Mutating an antibody Fv against an Alkalinema phosphopantetheine-binding protein

The target was a phosphopantetheine-binding protein from an unclassified Alkalinema, possibly just one domain of it.

Target sequence: MTEIQIKETIFKLLKNIAPDSSPEALGQEDDVRETLGIDSYDFLNFMIGLNEEFGVEIPETDYGKLITLNDMTQYILAHAQS

Starting heavy (HC) and light (LC) variable domains, each numbered sequentially: VH: EVQLVESGGGLVQPGGSLRLSCAASGFTFSESRMHWVRQAPGKGLEWVASISGSTGRISYADSVKGRFTISADTSKNTAYLQMNSLRAEDTAVYYCARFPLYYDSSGGVSGIKLDSYWGQGTLVTVSS VL: DIQMTQSPSSLSASVGDRVTITCRASQSVYSSLAWYQQKPGKAPKLLIYSANTLQSGVPSRFSGSRSGTDFTLTISSLQPEDFATYYCQQYRFEQVTFGQGTKVEIK

Predicted complex (target, then binder):
Amino acid sequence: MTEIQIKETIFKLLKNIAPDSSPEALGQEDDVRETLGIDSYDFLNFMIGLNEEFGVEIPETDYGKLITLNDMTQYILAHAQS
Amino acid sequence: EVQLVESGGGLVQPGGSLRLSCAASGFTFSESRMHWVRQAPGKGLEWVASISGSTGRISYADSVKGRFTISADTSKNTAYLQMNSLRAEDTAVYYCARFPLYYDSSGGVSGIKLDSYWGQGTLVTVSS
Amino acid sequence: DIQMTQSPSSLSASVGDRVTITCRASQSVYSSLAWYQQKPGKAPKLLIYSANTLQSGVPSRFSGSRSGTDFTLTISSLQPEDFATYYCQQYRFEQVTFGQGTKVEIK
């Protein structure tokens, strides 16, 4: 699984919870929640989506580590295919 | 401590209007998505509407679209449900609720606590 | 529009019994599913969220599981305080949907 494939899936998930957003325009180090204006309800569903699409278990204690697109990509690379 | 208190229920005739309020305390309203959920006597739970305190995004159940309006006043920490063109089938206990949501831990924006809180409900009766 | 089909609509059980309640989504909701307990005259109480995560302060005899679009709430050893009505709730979409409820009564 490549970084490009991971980012494309992340963009799909973000479009589902924030359909008026342009996640493709996110910089790698942008704060995703702040930049796209998503609330805690959206964020929960985004985290659930990451679990579903990548088959990774993301404990709630890790949610605060997943701030930027790069954070999410590296987390998924490290925890997928365990 | 989180509290949600509904008010504004009562008896109203079909075709009438009623405004419900949900006063919140113990949390920052602008970080929450607030919901109205109703329960007809002896029946199950039916979601009615939601509003995001941070983005203002609103959603309605199909059964109430065009008749009900959800709103919020963040300065008063209060959500509202304006109910117009009421019908007998709108008779229910109306709950306001906060679910599911992540709430920042005190002192930081990186922490989020999952939580679910409900008020005790307010009865709306639509009858001739 | 997502339908949540909950079964059974009611059941009778004895203290100590293992109780299983199922909920089926009409399409995928991922793991965006919660279970609630409601006692007469009270607001619902969250038991399980994200399909299988136990809410803080909820006894460990409650558990949730998922198989595709089928979700299960299990009470491993029923206690007197567990006699209540239980609801599943999907929250994957902006329109939230509850199951019809399952009333658990003492035998």
């Amino acid at each position: 699984m490549t970084e490009i494939q991971i980012k494309e899936t992340i963009f799909k998930l973000l479009k589902n919870i924030a359909p008026d957003s342009s996640p493709e325009a996110l910089g790698q180090e942008d704060d995703v929640r702040e930049t796209l204006g998503i609330d805690s309800y959206d964020f929960l569903n985004f985290m659930i989506g990451l679990n579903e699409e990548f088959g990774v278990e993301i404990p709630e204690t890790d949610y605060g580590k997943l701030i930027t697109l790069n954070d999410m990509t590296q987390y998924i690379l490290a925890h997928a295919q365990s | 401590e989180v509290q949600l208190v509904e008010s504004g229920g009562g008896l109203v005739q079909p075709g009438g209007s009623l405004r419900l309020s949900c006063a919140a305390s113990g949390f920052t309203f602008s970080e929450s998505r607030m919901h109205w959920v109703r329960q007809a006597p002896g029946k199950g739970l039916e979601w009615v509407a939601s509003i995001s305190g941070s983005t203002g995004r609103i959603s309605y159940a199909d059964s109430v679209k065009g008749r009900f309006t959800i709103s919020a006043d963040t300065s008063k920490n209060t959500a509202y449900l304006q109910m117009n063109s009421l019908r007998a089938e709108d008779t229910a206990v109306y709950y306001c609720a906060r679910f599911p949501l992540y709430y920042d831990s005190s002192g930081g924006v990186s922490g989020i606590k999952l939580d679910s809180y409900w008020g005790q409900g307010t009865l709306v009766t639509v009858s001739s | 529009d997502i339908q949540m089909t909950q079964s059974p609509s009611s059941l009778s059980a004895s203290v100590g019994d293992r109780v299983t309640i199922t909920c089926r989504a009409s399409q995928s909701v991922y793991s965006s599913l919660a279970w609630y307990q409601q006692k007469p005259g009270k607001a619902p109480k969250l038991l399980i969220y994200s399909a299988n995560t136990l809410q803080s302060g909820v006894p460990s005899r409650f558990s949730g599981s998922r198989s595709g679009t089928d979700f299960t709430l299990t009470i491993s050893s029923l206690q007197p305080e567990d006699f209540a009505t239980y609801y599943c709730q999907q929250y994957r979409f902006e329109q939230v949907t509850f199951g019809q409820g399952t009333k658990v009564e003492i035998k």

All structures and outcomes here were computed, and none was measured by experiment.

The first design combined HC Ser110→Pro with LC Arg92→Tyr and was predicted to stabilize the complex. LC Arg92 had hydrogen bonded to the backbone of target Asn45. The tyrosine bonded to Asn45 through its own backbone and also packed against it and against target Asn16 and Ile17. HC Pro110 only grazed target Glu60. A ring covering partly nonpolar surface was the likelier source of the gain, although neither mutation was tested alone. This design became the incumbent, the best so far and the base for further mutations.

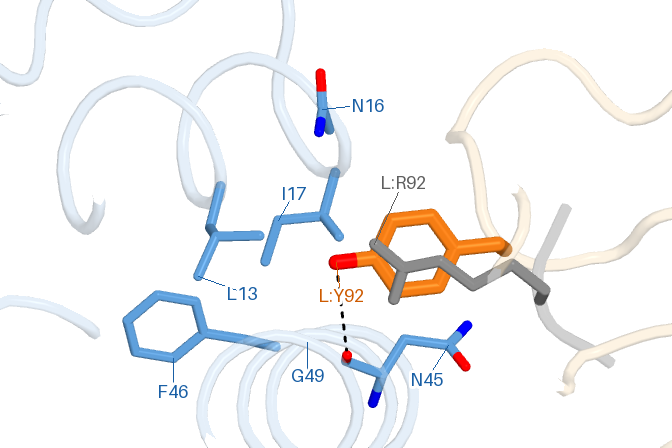
LC Arg92→Tyr near target Asn16, Ile17 and Asn45, with the old side chain gray, the new one orange and target residues blue. These views use one predicted model apiece and draw its polar contacts as dashes; the description keeps to bonds found in a majority of the models.

With HC Pro110→Asp, HC Gly111→Val and LC Glu94→Leu, predicted binding was essentially unaffected. HC position 110 still just brushed target Glu60, HC position 111 still had no steady contact, and LC Leu94 rested on target Pro19 as the glutamate had. The chemistry changed considerably but the contacts did not, and the incumbent stayed.

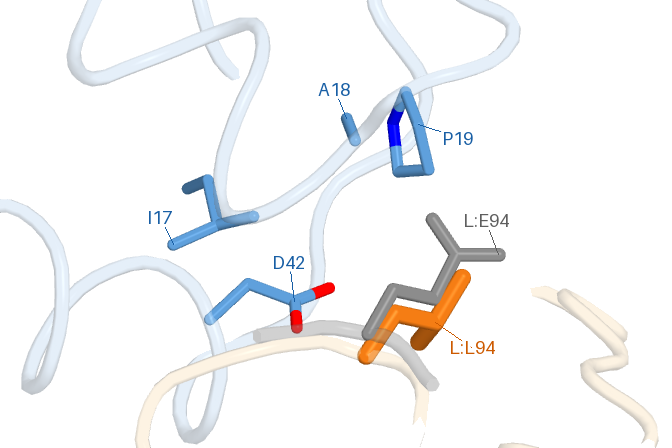
LC Glu94→Leu beside target Ile17, Ala18, Pro19 and Asp42.

If HC Glu31→Ile, LC Tyr30→Asn and LC Ser32→His were made together, binding would be expected to suffer severely. No reliable pose emerged, and the mutations were dropped. In the incumbent, LC Tyr30 lay across target Leu13, Gly49, Glu52 and Glu53 and hydrogen bonded to Glu53, while LC Ser32 bonded to target Asn45. HC Glu31 had no steady contact. Asparagine may have been too small to cover that surface, or histidine too bulky for the serine's place.

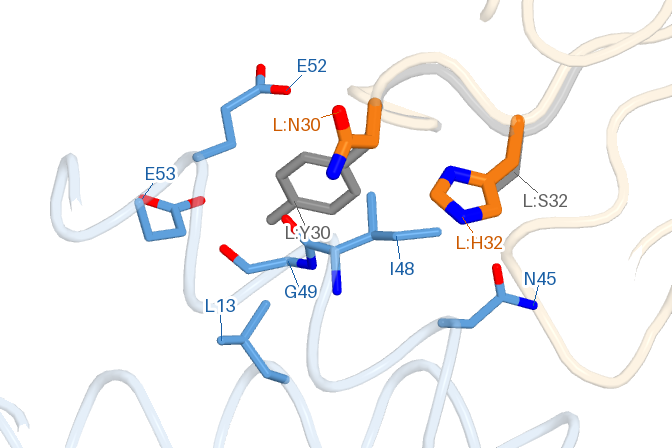
LC Tyr30→Asn and LC Ser32→His, overlaid on the earlier pose, with target Leu13, Asn45, Gly49, Glu52 and Glu53.

The pairing of HC Arg33→Asn and HC Val109→Ile was predicted to destabilize the complex greatly. It also gave no trustworthy pose and was discarded. HC Arg33 had formed salt bridges with target Asp39 and Asp42 while lying against target Tyr41. A short, neutral asparagine cannot complement two carboxylates in that way. Since HC Val109 had no steady contact, losing the arginine was the more plausible cause.

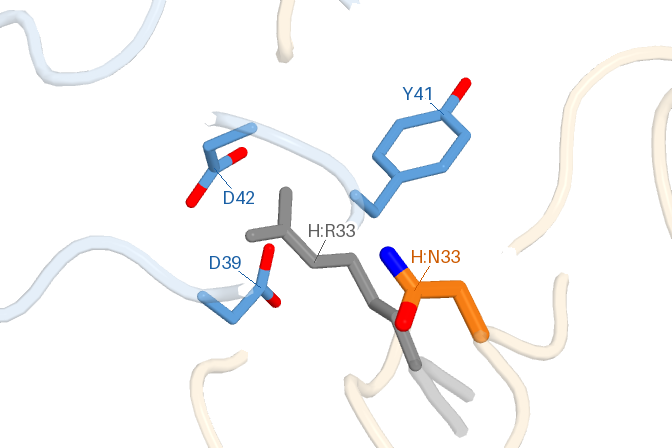
HC Arg33→Asn with target Asp39, Tyr41 and Asp42.

For HC Tyr102→Phe with LC Tyr30→Met, modelled binding suffered badly. The binder could not be placed with confidence, so the incumbent remained. HC Tyr102 had no steady contact in the incumbent, which put suspicion on LC position 30. Methionine is hydrophobic but flexible, and it offers neither a flat face for the target helix around Gly49 nor a hydroxyl for target Glu53.

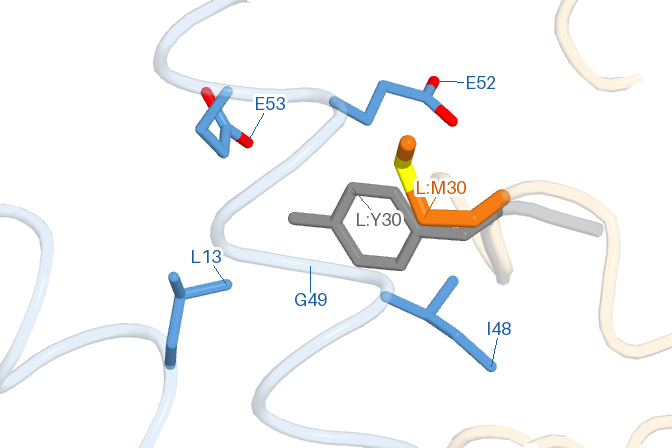
LC Tyr30→Met, overlaid on the earlier pose, with target Leu13, Ile48, Gly49, Glu52 and Glu53.

Making HC Leu114→Tyr alone was predicted to improve binding, and this design became the incumbent. Neither side chain touched the target steadily, so the contacts did not explain the gain. The ring may have supported the shape of its loop, the third HC binding loop, near target Tyr41.

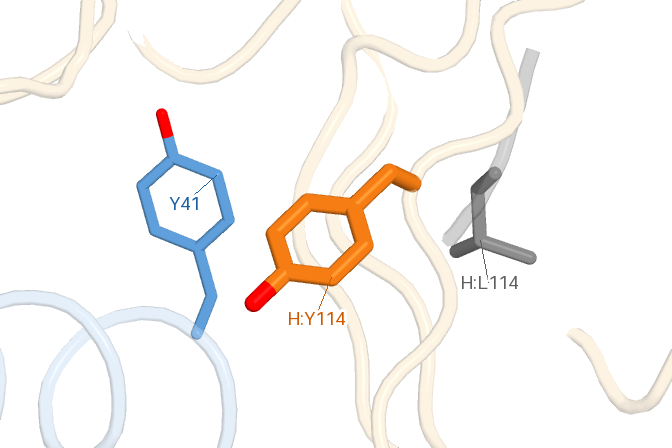
HC Leu114→Tyr and target Tyr41.

Together, LC Tyr30→Phe, LC Tyr91→Gln and LC Tyr92→Phe left the modelled complex about as stable as before, and were not kept. LC Phe30 lost the hydrogen bond to target Glu53 but still covered target Leu13, Gly49 and Glu52. LC Phe92 preserved the tyrosine's contacts with target Ile17 and Asn45. LC Gln91 kept a backbone bond to Asn45 and lost one to target Tyr41, which bonded to the backbone of HC Phe99 instead. Some nearby HC packing also shifted. The result suggested that the rings at LC positions 30 and 92 mattered more than their hydroxyls.

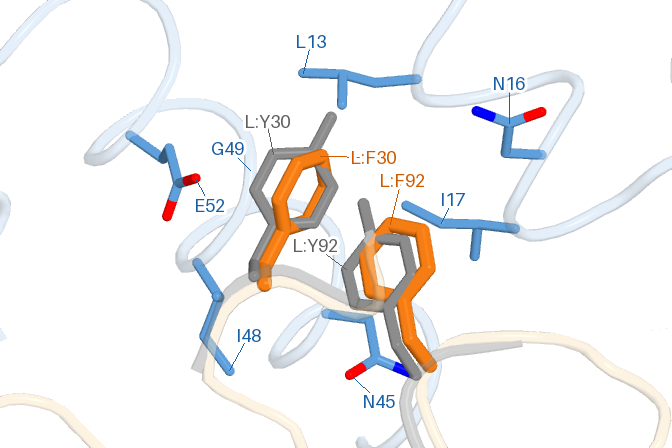
LC Tyr30→Phe and LC Tyr92→Phe with target Leu13, Ile17, Asn45, Gly49 and Glu52.

On HC Thr55→Leu, predicted binding suffered, and the threonine stayed. Both residues packed against target Asp39, so no contact was obviously lost. A larger, purely nonpolar side chain may have been a poor neighbour for a carboxylate that needs water or polar partners.

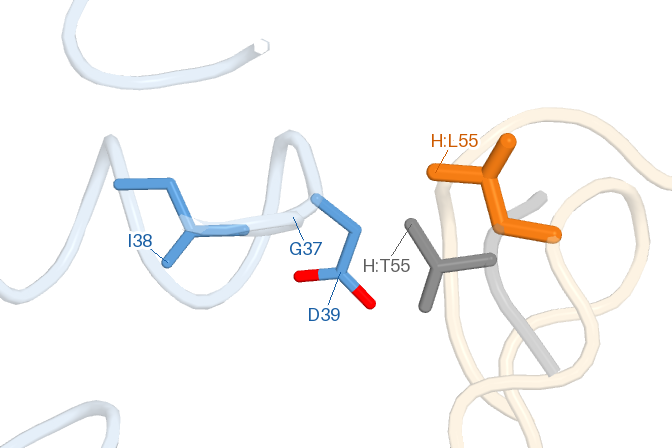
HC Thr55→Leu beside target Gly37, Ile38 and Asp39.

Introducing HC Arg57→Leu and LC Tyr91→Thr was expected to compromise binding, and neither was carried forward. HC Arg57, salt bridged to target Asp42 in the starting design, only skimmed that residue and target Ile17 to Asp20 in the incumbent. Leucine kept just a faint contact with Asp42, and LC Glu94 now sat close to that like charge. LC Thr91 lost the backbone bond to target Tyr41, and HC Leu101 came away from target Asn45 and Ile48. The glutamine design had tolerated similar losses, so removing a positive charge near Asp42 seemed the better explanation.

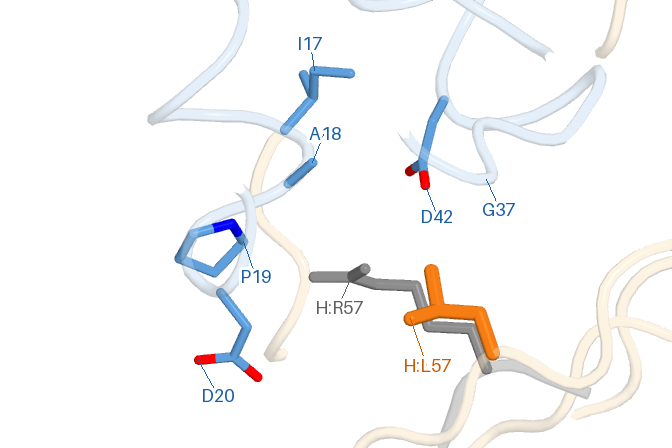
HC Arg57→Leu with target Ile17, Ala18, Pro19, Asp20 and Asp42.

The single mutation HC Ile112→Leu destabilized the predicted complex and was set aside. Isoleucine had packed against target Leu44, Glu60 and Tyr63, with a backbone hydrogen bond to Glu60. Leucine lost both Tyr63 and that bond. The two side chains are isomers, so this site appeared to respond to shape as well as hydrophobicity.

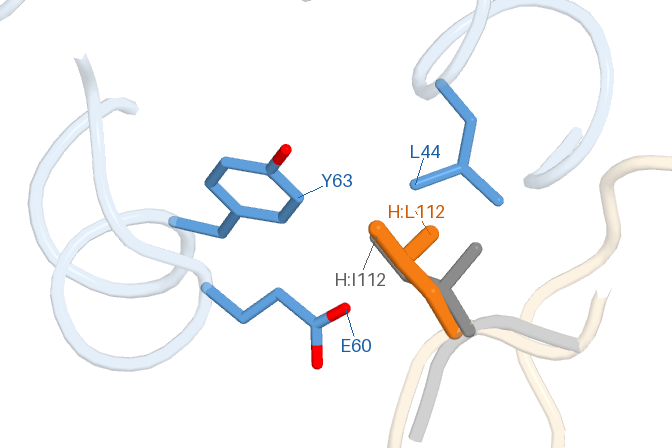
HC Ile112→Leu with target Leu44, Glu60 and Tyr63.

With HC Tyr102→Phe and LC Glu94→Gly, computed binding improved, giving a new incumbent. HC position 102 grazed target Leu44 with either ring. LC Gly94 gave up the contact with target Pro19, HC Arg57 gained a hydrogen bond to the backbone of target Leu36, and HC Ile112 lost its bond to target Glu60. Removing an acid near target Asp42 might have helped, but LC Leu94 had also removed it in a design that gained nothing, so glycine's small size or flexibility may have counted. Tolerance of HC Phe102 here further implicated LC Met30 in the earlier loss.

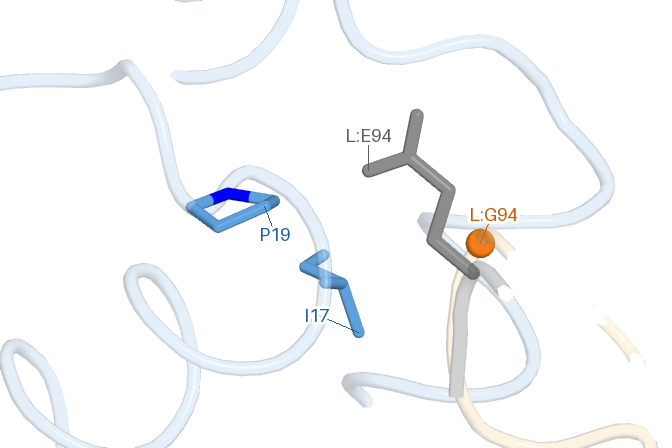
LC Glu94→Gly beside target Ile17 and Pro19.

If HC Ile112→Phe were made in this incumbent, binding would be predicted to weaken, so isoleucine was retained. The ring kept target Leu44, Glu60 and Tyr63 and added target Ser40. Neighbouring loop residues gained contacts too, although HC Leu101 lost target Ile48. The extra contacts did not account for the outcome, and the loop may have accommodated the ring only with strain.

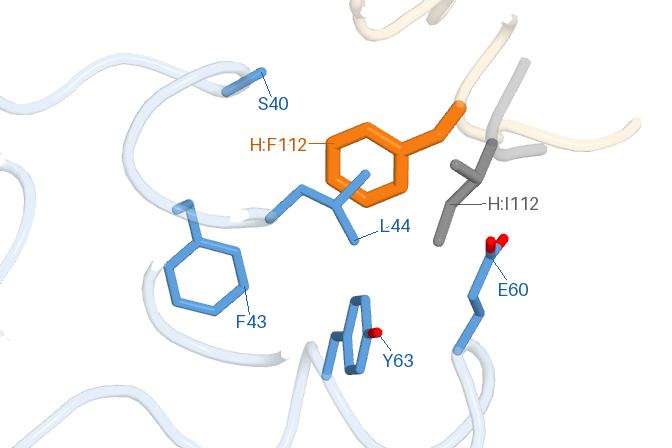
HC Ile112→Phe among target Ser40, Phe43, Leu44, Glu60 and Tyr63.

The combination of HC Pro100→Phe, HC Phe102→Tyr and HC Ile112→Phe was predicted to stabilize the complex, and it became the incumbent. This time HC Phe112 left target Glu60 and Tyr63 and settled on target Leu44, Met47 and Ile48, a hydrophobic patch well suited to a ring. HC Tyr103 took over the packing on Glu60, HC Leu101 gained target Tyr41, and HC Thr55 gained target Gly37. HC positions 100 and 102 still made only glancing contacts. Removing the proline may have let the loop rearrange, but the gain could be assigned only to the three mutations together.

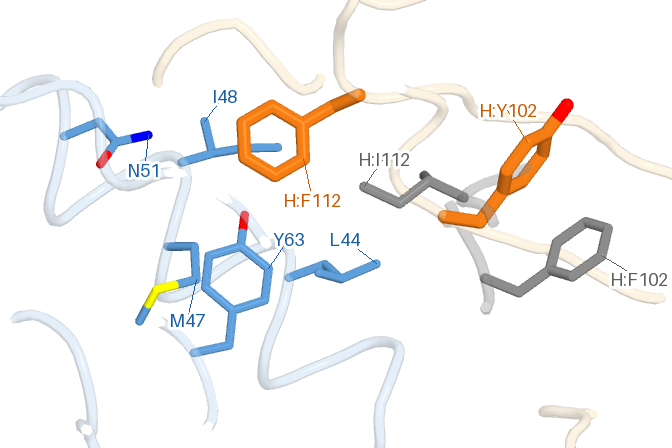
HC Ile112→Phe and HC Phe102→Tyr, with the old binder overlaid on the new pose, near target Leu44, Met47, Ile48 and Tyr63.

For HC Phe112→Leu, predicted binding suffered, and the incumbent held. Leucine touched target Leu44 but no longer reached target Met47 or Ile48. This single mutation supported the idea that, in this version of the loop, the larger ring was useful for spanning the patch.

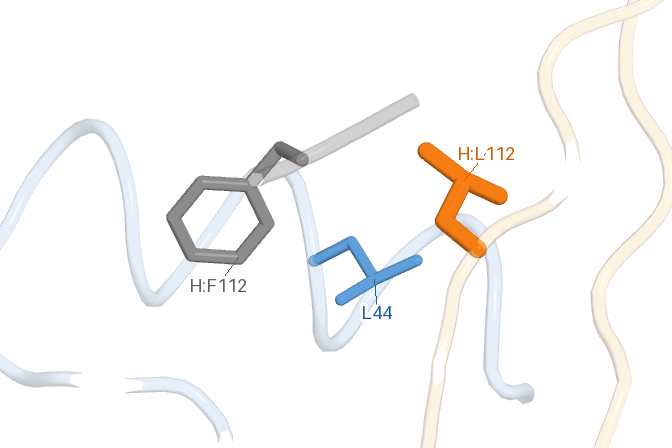
HC Phe112→Leu, with the old binder overlaid on the new pose, beside target Leu44.

Making HC Leu101→Thr and LC Tyr30→Asn was expected to compromise binding severely, and both were dropped. HC Leu101 had packed against target Tyr41, Leu44 and Asn45, whereas threonine held no steady contact. LC Asn30 bonded to the backbone of target Ile48 and touched target Glu52, but lost target Leu13, Gly49 and Glu53. The pose shifted, and HC Phe112 left target Met47 and Ile48. Shrinking two packing residues at once probably cost more than the scattered new contacts could repay.

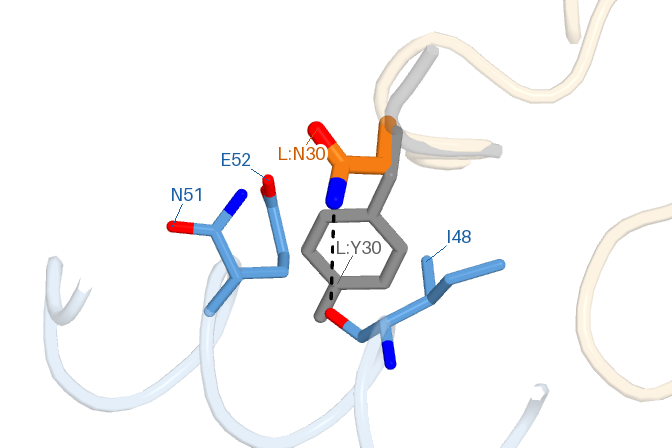
LC Tyr30→Asn, with the old binder overlaid on the new pose, near target Ile48, Asn51 and Glu52.

HC Ser105→Pro together with LC Tyr30→Thr destabilized the modelled complex and was not adopted. HC position 105 only brushed target Glu60 either way. LC Thr30 touched target Ile48 and Glu52 but lost target Leu13, Gly49 and Glu53, and LC Tyr92 lost its hydrogen bonds with target Asn45. Every design lacking a ring at LC position 30 had fared worse, though each had carried other mutations too.

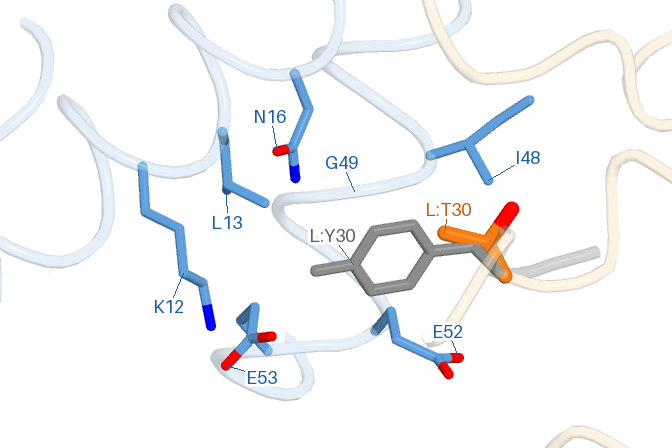
LC Tyr30→Thr with target Leu13, Ile48, Gly49, Glu52 and Glu53.

With HC Ile58→Met, computed binding was practically unaffected, and the incumbent stayed. Isoleucine had only just reached target Asp20, and methionine made no steady contact. At the rim of the interface there was apparently little to lose.

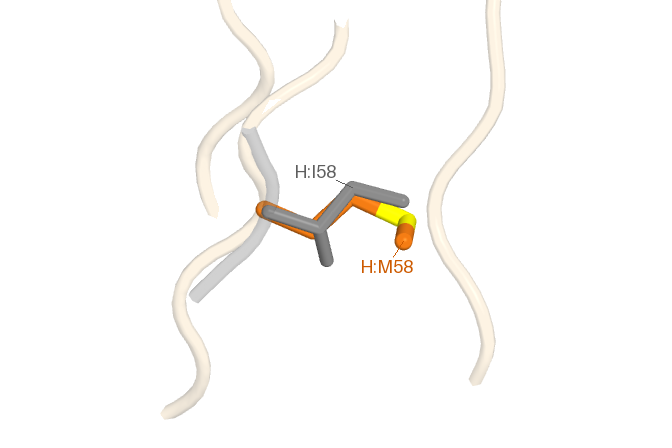
HC Ile58→Met, with no target residue close enough to be drawn.

If HC Arg33→Lys and HC Leu101→Gly were made, binding would be predicted to weaken, so neither was kept. Lysine preserved the salt bridges with target Asp39 and Asp42 and the packing on target Tyr41. Glycine lost all of the leucine's contacts. Although HC Phe100 and HC Tyr102 gained some packing, HC Phe112 again left target Met47 and Ile48, and HC Tyr103 left target Glu60. The repetition suggested that HC Leu101 both packed on the target and held its loop in position.

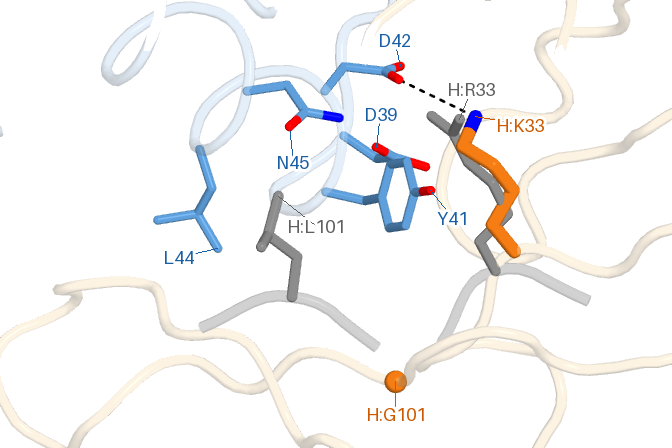
HC Arg33→Lys and HC Leu101→Gly with target Asp39, Tyr41, Asp42, Leu44 and Asn45.

The best design overall carried HC Pro100→Phe, Ser110→Pro, Ile112→Phe and Leu114→Tyr, plus LC Arg92→Tyr and Glu94→Gly. Its interface was modelled with confidence, and it was predicted to bind far better than the starting design.

Its sequence was: VH: EVQLVESGGGLVQPGGSLRLSCAASGFTFSESRMHWVRQAPGKGLEWVASISGSTGRISYADSVKGRFTISADTSKNTAYLQMNSLRAEDTAVYYCARFFLYYDSSGGVPGFKYDSYWGQGTLVTVSS VL: DIQMTQSPSSLSASVGDRVTITCRASQSVYSSLAWYQQKPGKAPKLLIYSANTLQSGVPSRFSGSRSGTDFTLTISSLQPEDFATYYCQQYYFGQVTFGQGTKVEIK

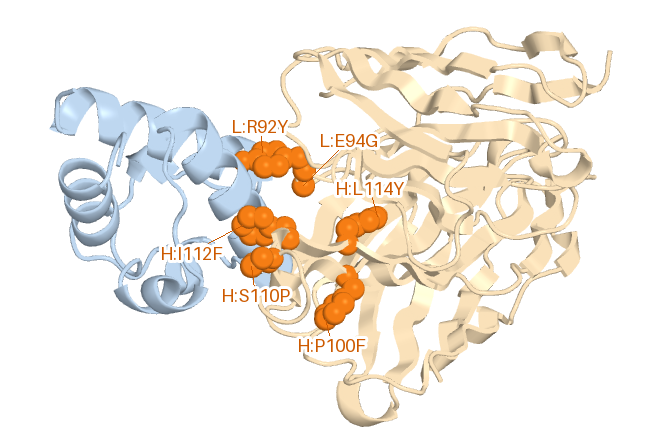
The final complex, with the target pale blue, the binder pale orange and side chains that differ from the start as orange spheres.

The predictions favored a binder that met the target's acids with positive or polar groups. HC Arg33 and Arg57 served target Asp39 and Asp42, supported by HC Ser52 and Thr55, while LC Arg66 paired with target Glu52. Lysine could reproduce the contacts of HC Arg33, but designs with a neutral residue at HC position 33 or 57, or leucine at 55, fared worse.

On the target's helical surface, the predictions favored large, well-fitted side chains. These were an aromatic ring at LC position 30 over target Leu13 and Gly49, another at LC position 92 against target Ile17 and Asn45, and HC Leu101 on target Tyr41, Leu44 and Asn45. HC Phe99 and Tyr114 also packed on Tyr41 in the best design, and LC Ser32 and the backbones of LC positions 91 and 92 hydrogen bonded to Asn45. HC position 112 depended on its loop, with isoleucine preferred at first and phenylalanine favored once it could reach target Met47 and Ile48. The changes to avoid were losing the ring at LC position 30, shrinking HC Leu101, placing leucine at HC position 112 and stripping positive charge from around target Asp39 and Asp42.